An arginine in a loop of the RNA 2',3'-cyclic phosphodiesterase from Thioalkalivibrio offers a binder two kinds of chemistry: a charged tip for carboxylates, and a long stem for rings to lie against. Here that enzyme is the target of a 68-residue minibinder. The structures and the changes in binding that follow are all predictions, not measurements.

Target sequence: MSQEIDRRRVFFALWPDDALRDRLARLSRELRANGRLVPVAHLHLTLAFAGVVPAPVVTRIATDANRLARPAIRLTLDRLGHFRRPRIAWVGPSDAPAELDALAQSLSGICRDAGVAMDDRPFRPHVTLRRFVTRMASGPIEPIAWVAPEMVLIESGRGGHPGPYRVLQRWRLA

Starting binder: NDEEDDFPFNFDAMYKKTFKALGLSEEAFEAFLKAAKEKGDDAGFKEVFGDDEEEVEKFLEAFYDRYF

Predicted complex (target, then binder):
């Protein structure tokens, strides 16, 4: 292989533990919706999506994240939704804690400072449950408590090709 | 108002990148965008792919693989 720049597709996320993944997987299977289930191993809450970037940028954003204040985050997933354009069904908090919003903004800033073109849209936390969703019935859910002990940097593709999600680095939230 | 929640990414830009990744022309993306603004994404997909649901599924697979 040549010495060309290694480009990697990466994002920061809250990463559910196994028990929470099982609960989210059950919620996903029980939705009154069409579509395909997101694999249990891929369930996550995106904090900041950097996209396809050169490997030196990945190193920089990970290094800069070491310096962030990373407070404990506790949220309640209590709302189902349907983003019609991307055709996804999701669960998210009705009220996101200020610490979660602040963390997402800080990570977006780190990416932007490293030269990543970041969107200026408001942060809307959610966990995607199904893809290819064109029909979904609304309804109440039992709230799911999430005490998030860590955030992660995930690689979801390399060289422009998708792949299994890999945790590149973990940070404690406390 | 249950139509659509905000999403943190620019969908038009994300679709444009997916068109490029699949080798579809800029003209095809512009045709998609025009129809989608008037009558929604299904109309956009129909404008580009006609009734070929398999092509729409291939597009969405690439889109999800890139972004979700």
């Amino acid at each position: 292989m040549s010495q060309e720049i290694d480009r990697r597709r990466v994002f920061f996320a809250l990463w559910p533990d196994d028990a929470l993944r099982d609960r989210l997987a059950r919620l996903s299977r029980e939705l009154r919706a069409n579509g395909r289930l997101v694999p249990v191993a891929h369930l996550h809450l995106t904090l900041a999506f950097a996209g396809v970037v050169p490997a030196p940028v990945v190193t920089r954003i990970a290094t800069d994240a070491n310096r962030l204040a990373r407070p404990a985050i506790r949220l309640t997933l209590d709302r189902l939704g349907h983003f019609r354009r991307p055709r996804i069904a999701w669960v998210g908090p009705s009220d996101a804690p200020a610490e979660l919003d602040a963390l997402a903004q800080s990570l977006s800033g780190i990416c932007r400072d490293a030269g990543v073109a970041m969107d200026d849209r408001p942060f809307r936390p959610h966990v995607t449950l199904r893809r290819f969703v064109t029909r979904m019935a609304s309804g109440p859910i039992e709230p799911i408590a999430w005490v998030a002990p860590e955030m992660v940097l995930i690689e979801s593709g390399r060289g422009g090709h998708p792949g299994p999600y890999r945790v590149l680095q973990r940070w404690r939230l406390a | 108002n249950d139509e659509e929640d905000d999403f943190p990414f620019n969908f038009d830009a994300m679709y444009k990148k997916t068109f490029k990744a699949l080798g579809l022309s800029e003209e095809a993306f512009e045709a998609f965008l025009k129809a989608a603004k008037e009558k929604g994404d299904d109309a956009g997909f129909k404008e580009v792919f006609g009734d070929d649901e398999e092509e729409v599924e291939k597009f969405l697979e690439a889109f999800y693989d890139r972004y979700f």

The arginine is the target's R85. In the starting model, binder D12 and D41 form salt bridges with it, while binder F11 rests against it and the adjacent P86. The binder's N-terminal loop covers target F83, and its fourth helix runs past target F132. Each variant changes the binder and is compared with the template, the best design up to that point.

F7K+N10E+Y15Q is likely a poorer binder than the template. The variant has no reliable placement on the target. F7 had covered target F83, while N10 and Y15 grazed target D119 and R85. Lost aromatic contact and a new carboxylate near D119 are both plausible costs, but the mutations cannot be judged separately.

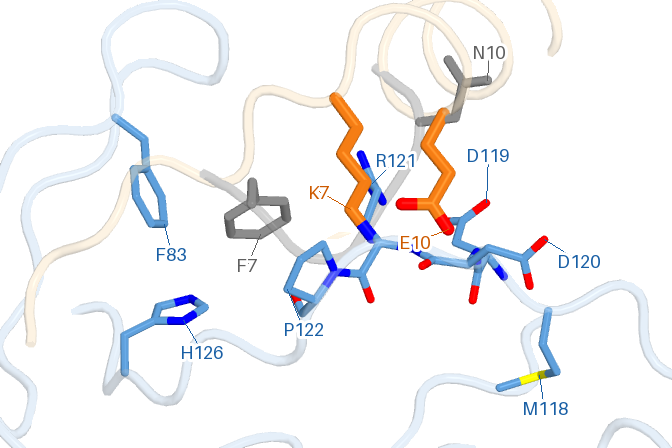
F7K and N10E laid onto the template's pose near target F83, D119 and R121, with old side chains gray, new ones orange and target residues blue. The close-ups each come from a single predicted structure, whose polar contacts are dashed; a bond that most other predictions lack is treated as absent in the text.

With E3Q+E61M, the binder is predicted to hold the target about as firmly as before, and the template stays. Q3 loses a faint contact with target H82 and R84. M61 gives up the salt bridge to target R36 but still lies against F132, which suggests that this ion pair is dispensable.

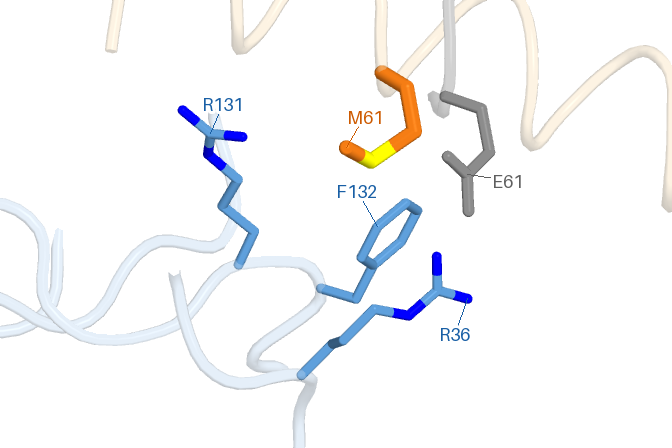
E61M with target R36, R131 and F132.

F11Y+L33E is predicted to bind more tightly and becomes the template. Y11 keeps the old ring's contacts with target R85 and P86, adding a hydroxyl in a polar neighborhood. Neither residue at position 33 touches the target consistently. The contacts do not explain the gain or assign it to either mutation.

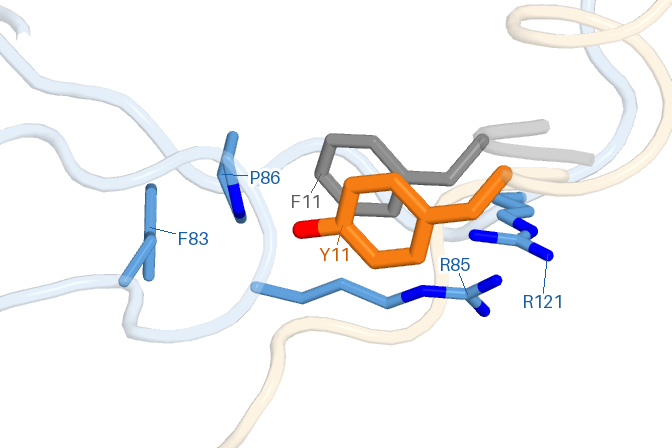
F11Y with target F83, R85, P86 and R121.

The N1S variant is expected to engage the target about as strongly as the template, and is not kept. Where N1 had no lasting partner, S1 makes a backbone hydrogen bond to target S138. The pose shifts: binder K17 pairs with target D119, but binder D65 and R66 lose their backbone bonds to target R9. Gains and losses appear to cancel.

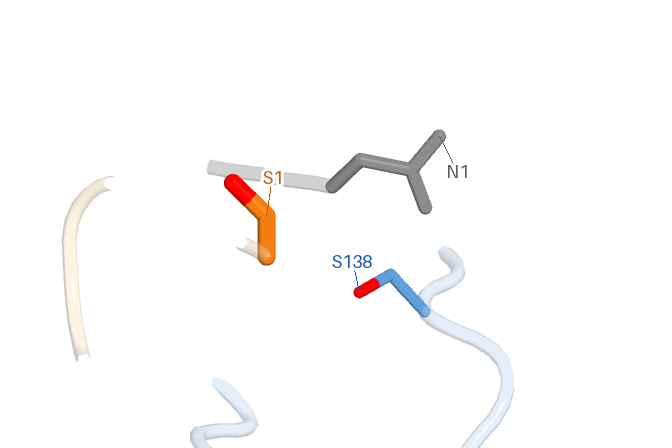
N1S with target S138.

Against the template, N10E+Y15N+D65Y likely loses on binding by a wide margin. No dependable pose emerges. N10 had brushed target D119 and R121, Y15 had leaned on R85, and D65 had touched P162 and bonded through its backbone to R9. Three separate parts of the interface are disturbed, so no single mutation can be blamed.

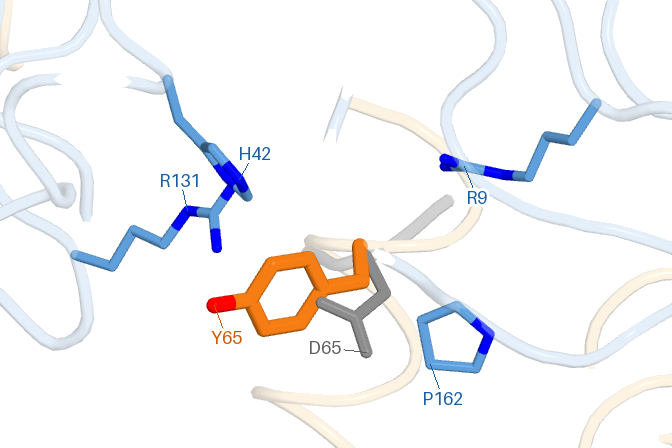
D65Y laid onto the template's pose near target R9, H42, R131 and P162.

F45Y is expected to strengthen the complex and is carried forward. F45, in the third helix, had no persistent target contact, whereas Y45 just reaches target R87. A hydroxyl plausibly suits this arginine-rich surface better than a bare ring edge. The new contact is slight, however, and binder D12 loses its salt bridge to R85, so the explanation is tentative.

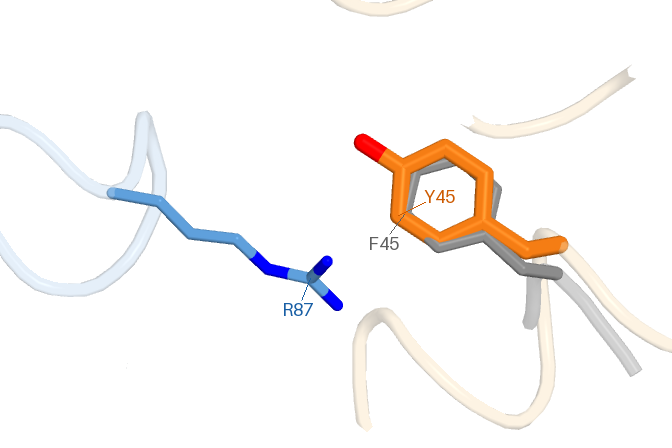
F45Y with target R87.

E61A is likely a better binder than the template, and replaces it. Alanine abandons the salt bridge to target R36 and only skims F132. Elsewhere, binder F32 meets target R85, Y45 donates a hydrogen bond to the R85 backbone, and E53 pairs with target R87. Methionine also removed this charge, without a gain, so the benefit may come from a small side chain letting the helices settle.

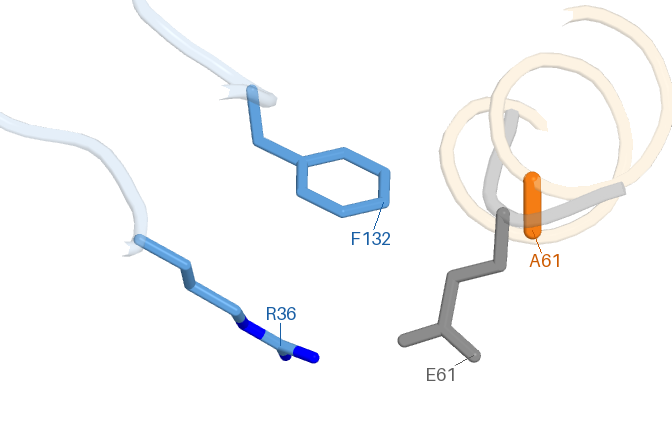
E61A with target R36 and F132.

With F7A+F63D+F68K, the binder is predicted to hold the target far less firmly. The model finds no convincing arrangement. The three phenylalanines had rested on target F83, P86 and I88, respectively. A methyl group and two charged side chains are poor substitutes on such nonpolar surfaces, although their individual costs are unknown.

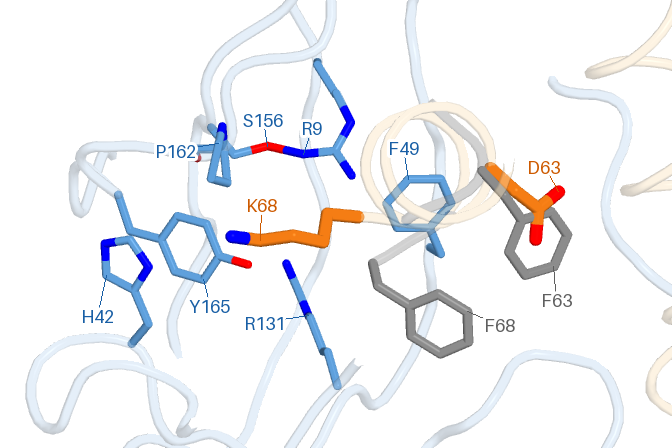
F68K and F63D laid onto the template's pose near target R9, F49, R131 and Y165.

E3K+E57K+F63M is predicted to bind more tightly, and all three mutations are kept. Position 3 has no regular partner before or after. K57 loses the salt bridge to target R36 but stays against F132, presumably through its aliphatic stem. M63 preserves the contact with target P86, so a ring seems unnecessary there. Binder F7 now reaches P86 and bonds through its backbone to target R121, as D5 does to R124. The credit belongs to the set.

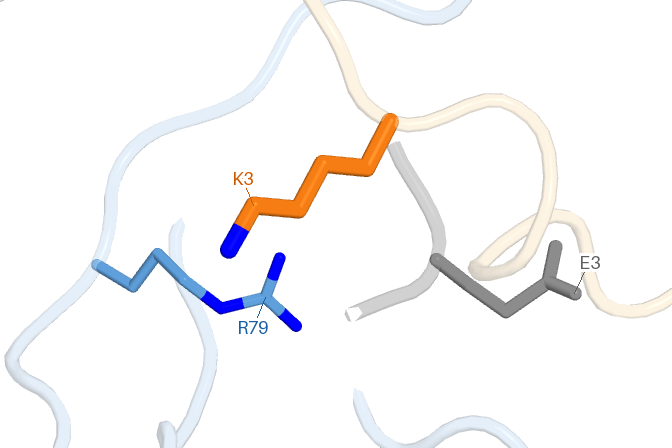
E3K near target R79, with the earlier binder laid onto the new pose.

The A36S variant is expected to engage the target more strongly than the template, and succeeds it. A36, in the second helix, only grazed target R85, while serine sits firmly against it. Binder D41 also gains contact with target R84. A small polar group probably fills the space beside the arginine without crowding it.

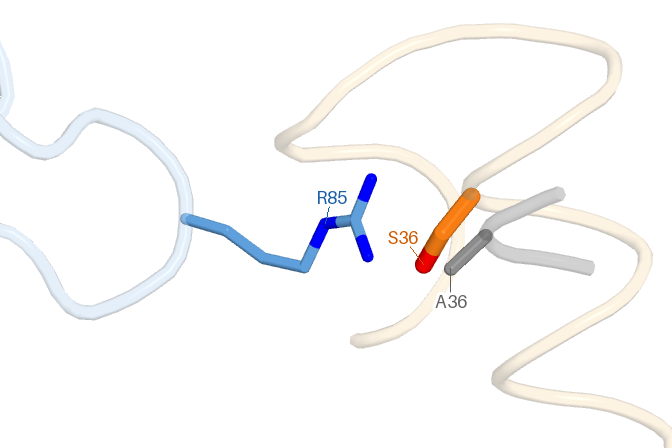
A36S with target R85.

Against the template, N10D+E27A likely loses on binding. N10 had made a backbone hydrogen bond to target D119, but D10 has no stable contact, and position 27 has none in either form. The pose shifts, and binder D5 and F7 lose their backbone bonds. Repulsion between the aspartates would fit the earlier losses with N10E, though no variant changes position 10 alone.

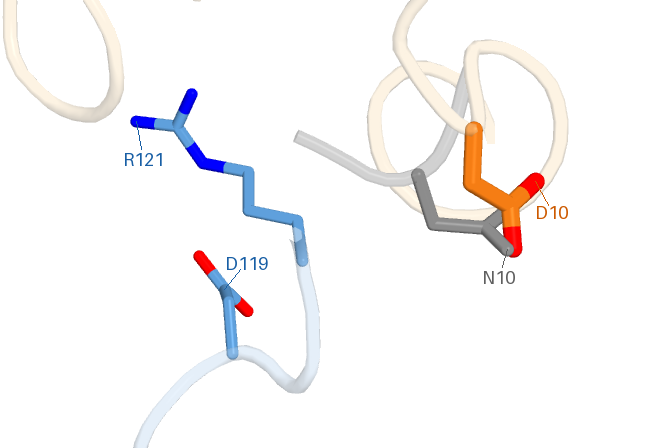
N10D with target D119 and R121.

Y15S is expected to weaken the complex greatly. The tyrosine lay along target R85 and hydrogen-bonded to its backbone, and serine is too short to do either. Binder F32 also leaves R85. New polar contacts to that arginine from binder Y11 and D12 do not compensate. This single mutation suggests that the ring and the reach of its hydroxyl matter, consistent with the variants containing Y15Q and Y15N.

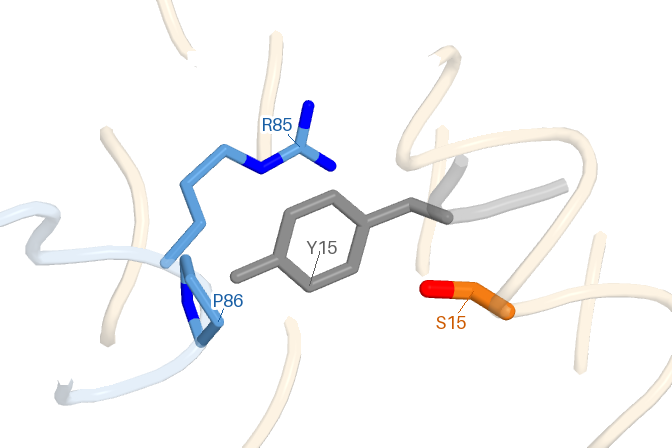
Y15S with target R85 and P86.

F68R is likely a poorer binder than the template. The terminal phenylalanine had only light contacts, including target I88, R131 and Y165. Arginine meets target F49 and hydrogen-bonds to Y165, but brings its positive charge close to R131. Far along the chain, binder D6 loses target R79 and W90. Charge repulsion may outweigh the new contacts, and could also have contributed in the F68K variant.

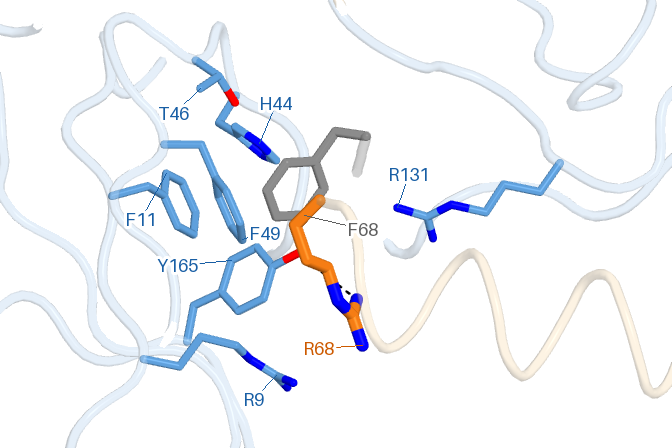
F68R with target F49, R131 and Y165.

With Y64K, the binder is predicted to hold the target much less firmly. No credible pose remains. Y64 had nestled among target I88, R131 and F132 while hydrogen-bonding to the backbone of P86, R87 and F132. Lysine lacks both the flat ring and the hydroxyl, and would bring a positive charge among arginines. The tyrosine therefore appears to be an anchor.

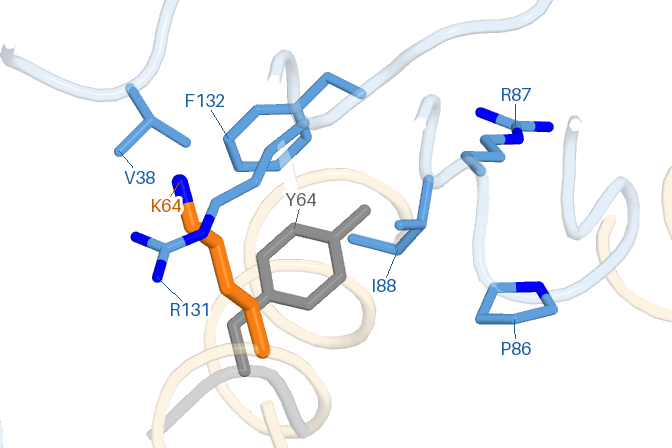
Y64K laid onto the template's pose near target P86, R87, I88, R131 and F132.

F7K+Y15S is predicted to bind more loosely. K7 loses the phenylalanine's contacts with target F83, P86 and R121, while S15 leaves R85 and merely brushes D119. The binder shifts, bringing its F9 onto target P86 and its E33 into a salt bridge with R85. That rearrangement may explain why the loss is smaller than with Y15S alone, but it is no evidence that lysine suits the original pose.

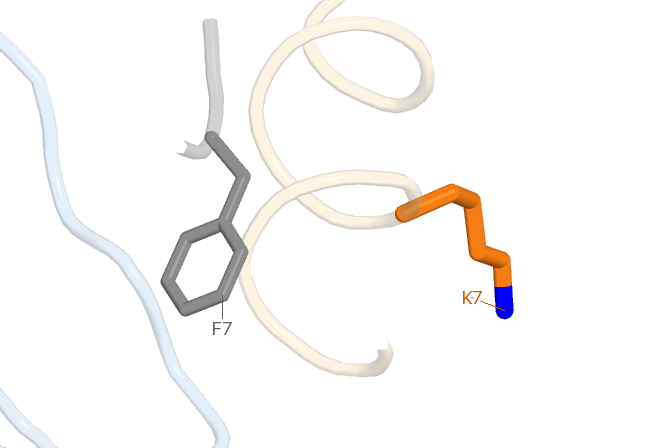
F7K, with the earlier binder laid onto the new pose and no target residue near enough to draw.

The S36P variant is expected to engage the target less strongly than the template. Proline loses the serine's contact with target R85, and binder D5, D6 and F7 lose contacts too, despite a new salt bridge from binder D41 to target R84. Lacking a backbone NH, proline may distort the second helix and unsettle the wider interface.

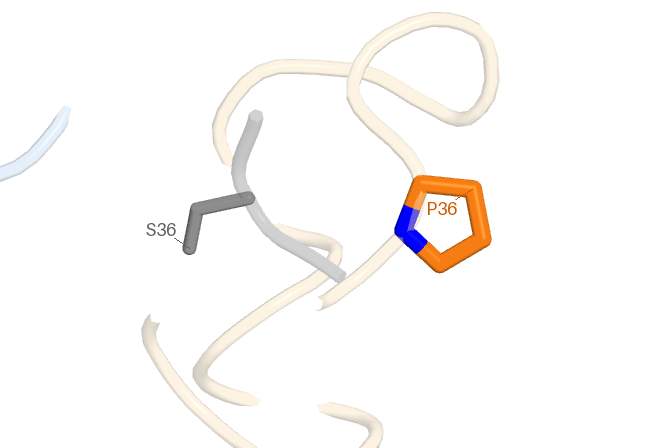
S36P, with the earlier binder laid onto the new pose and no target residue near enough to draw.

The best design is thus the template established by A36S. It carries E3K+F11Y+L33E+A36S+F45Y+E57K+E61A+F63M and is predicted to bind far better than the starting design, with a confidently modelled interface.

Final binder: NDKEDDFPFNYDAMYKKTFKALGLSEEAFEAFEKASKEKGDDAGYKEVFGDDEEEVKKFLAAMYDRYF

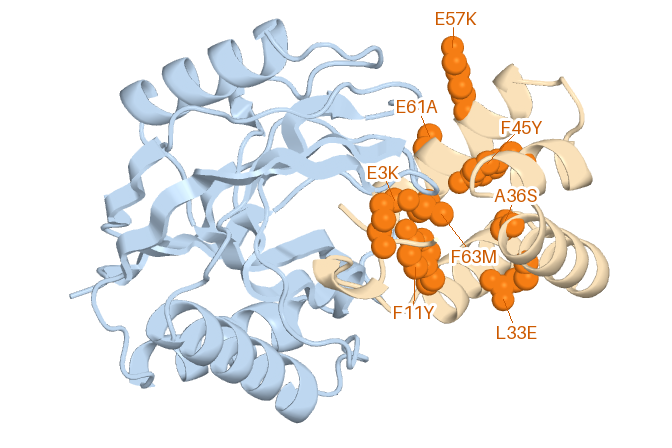
The final complex, with the target pale blue, the binder pale orange and side chains that differ from the start shown as orange spheres.

The predictions favor a binder that encloses target R85 and grips the neighboring stretch through I88. Binder Y15 and Y64 have the clearest support, each combining an aromatic surface with hydrogen bonding to the target's backbone. Around R85, the models favor further rings at binder positions 11, 32 and 45, with a hydroxyl at 45 and a small serine at 36. Carboxylates at 41, 42 and 53 meet target R85 and R87.

Less directly, the predictions favor a phenylalanine at binder position 7 over target F83, a nonpolar side chain at 63 against P86, and a neutral asparagine at 10 beside D119. Alanine suits position 61, and the salt bridges to target R36 appear expendable. The changes to avoid are shortening Y15, replacing Y64 with lysine, putting proline at 36, and placing like charges together, whether an acid at 10 near target D119 or a base at 68 near target R131.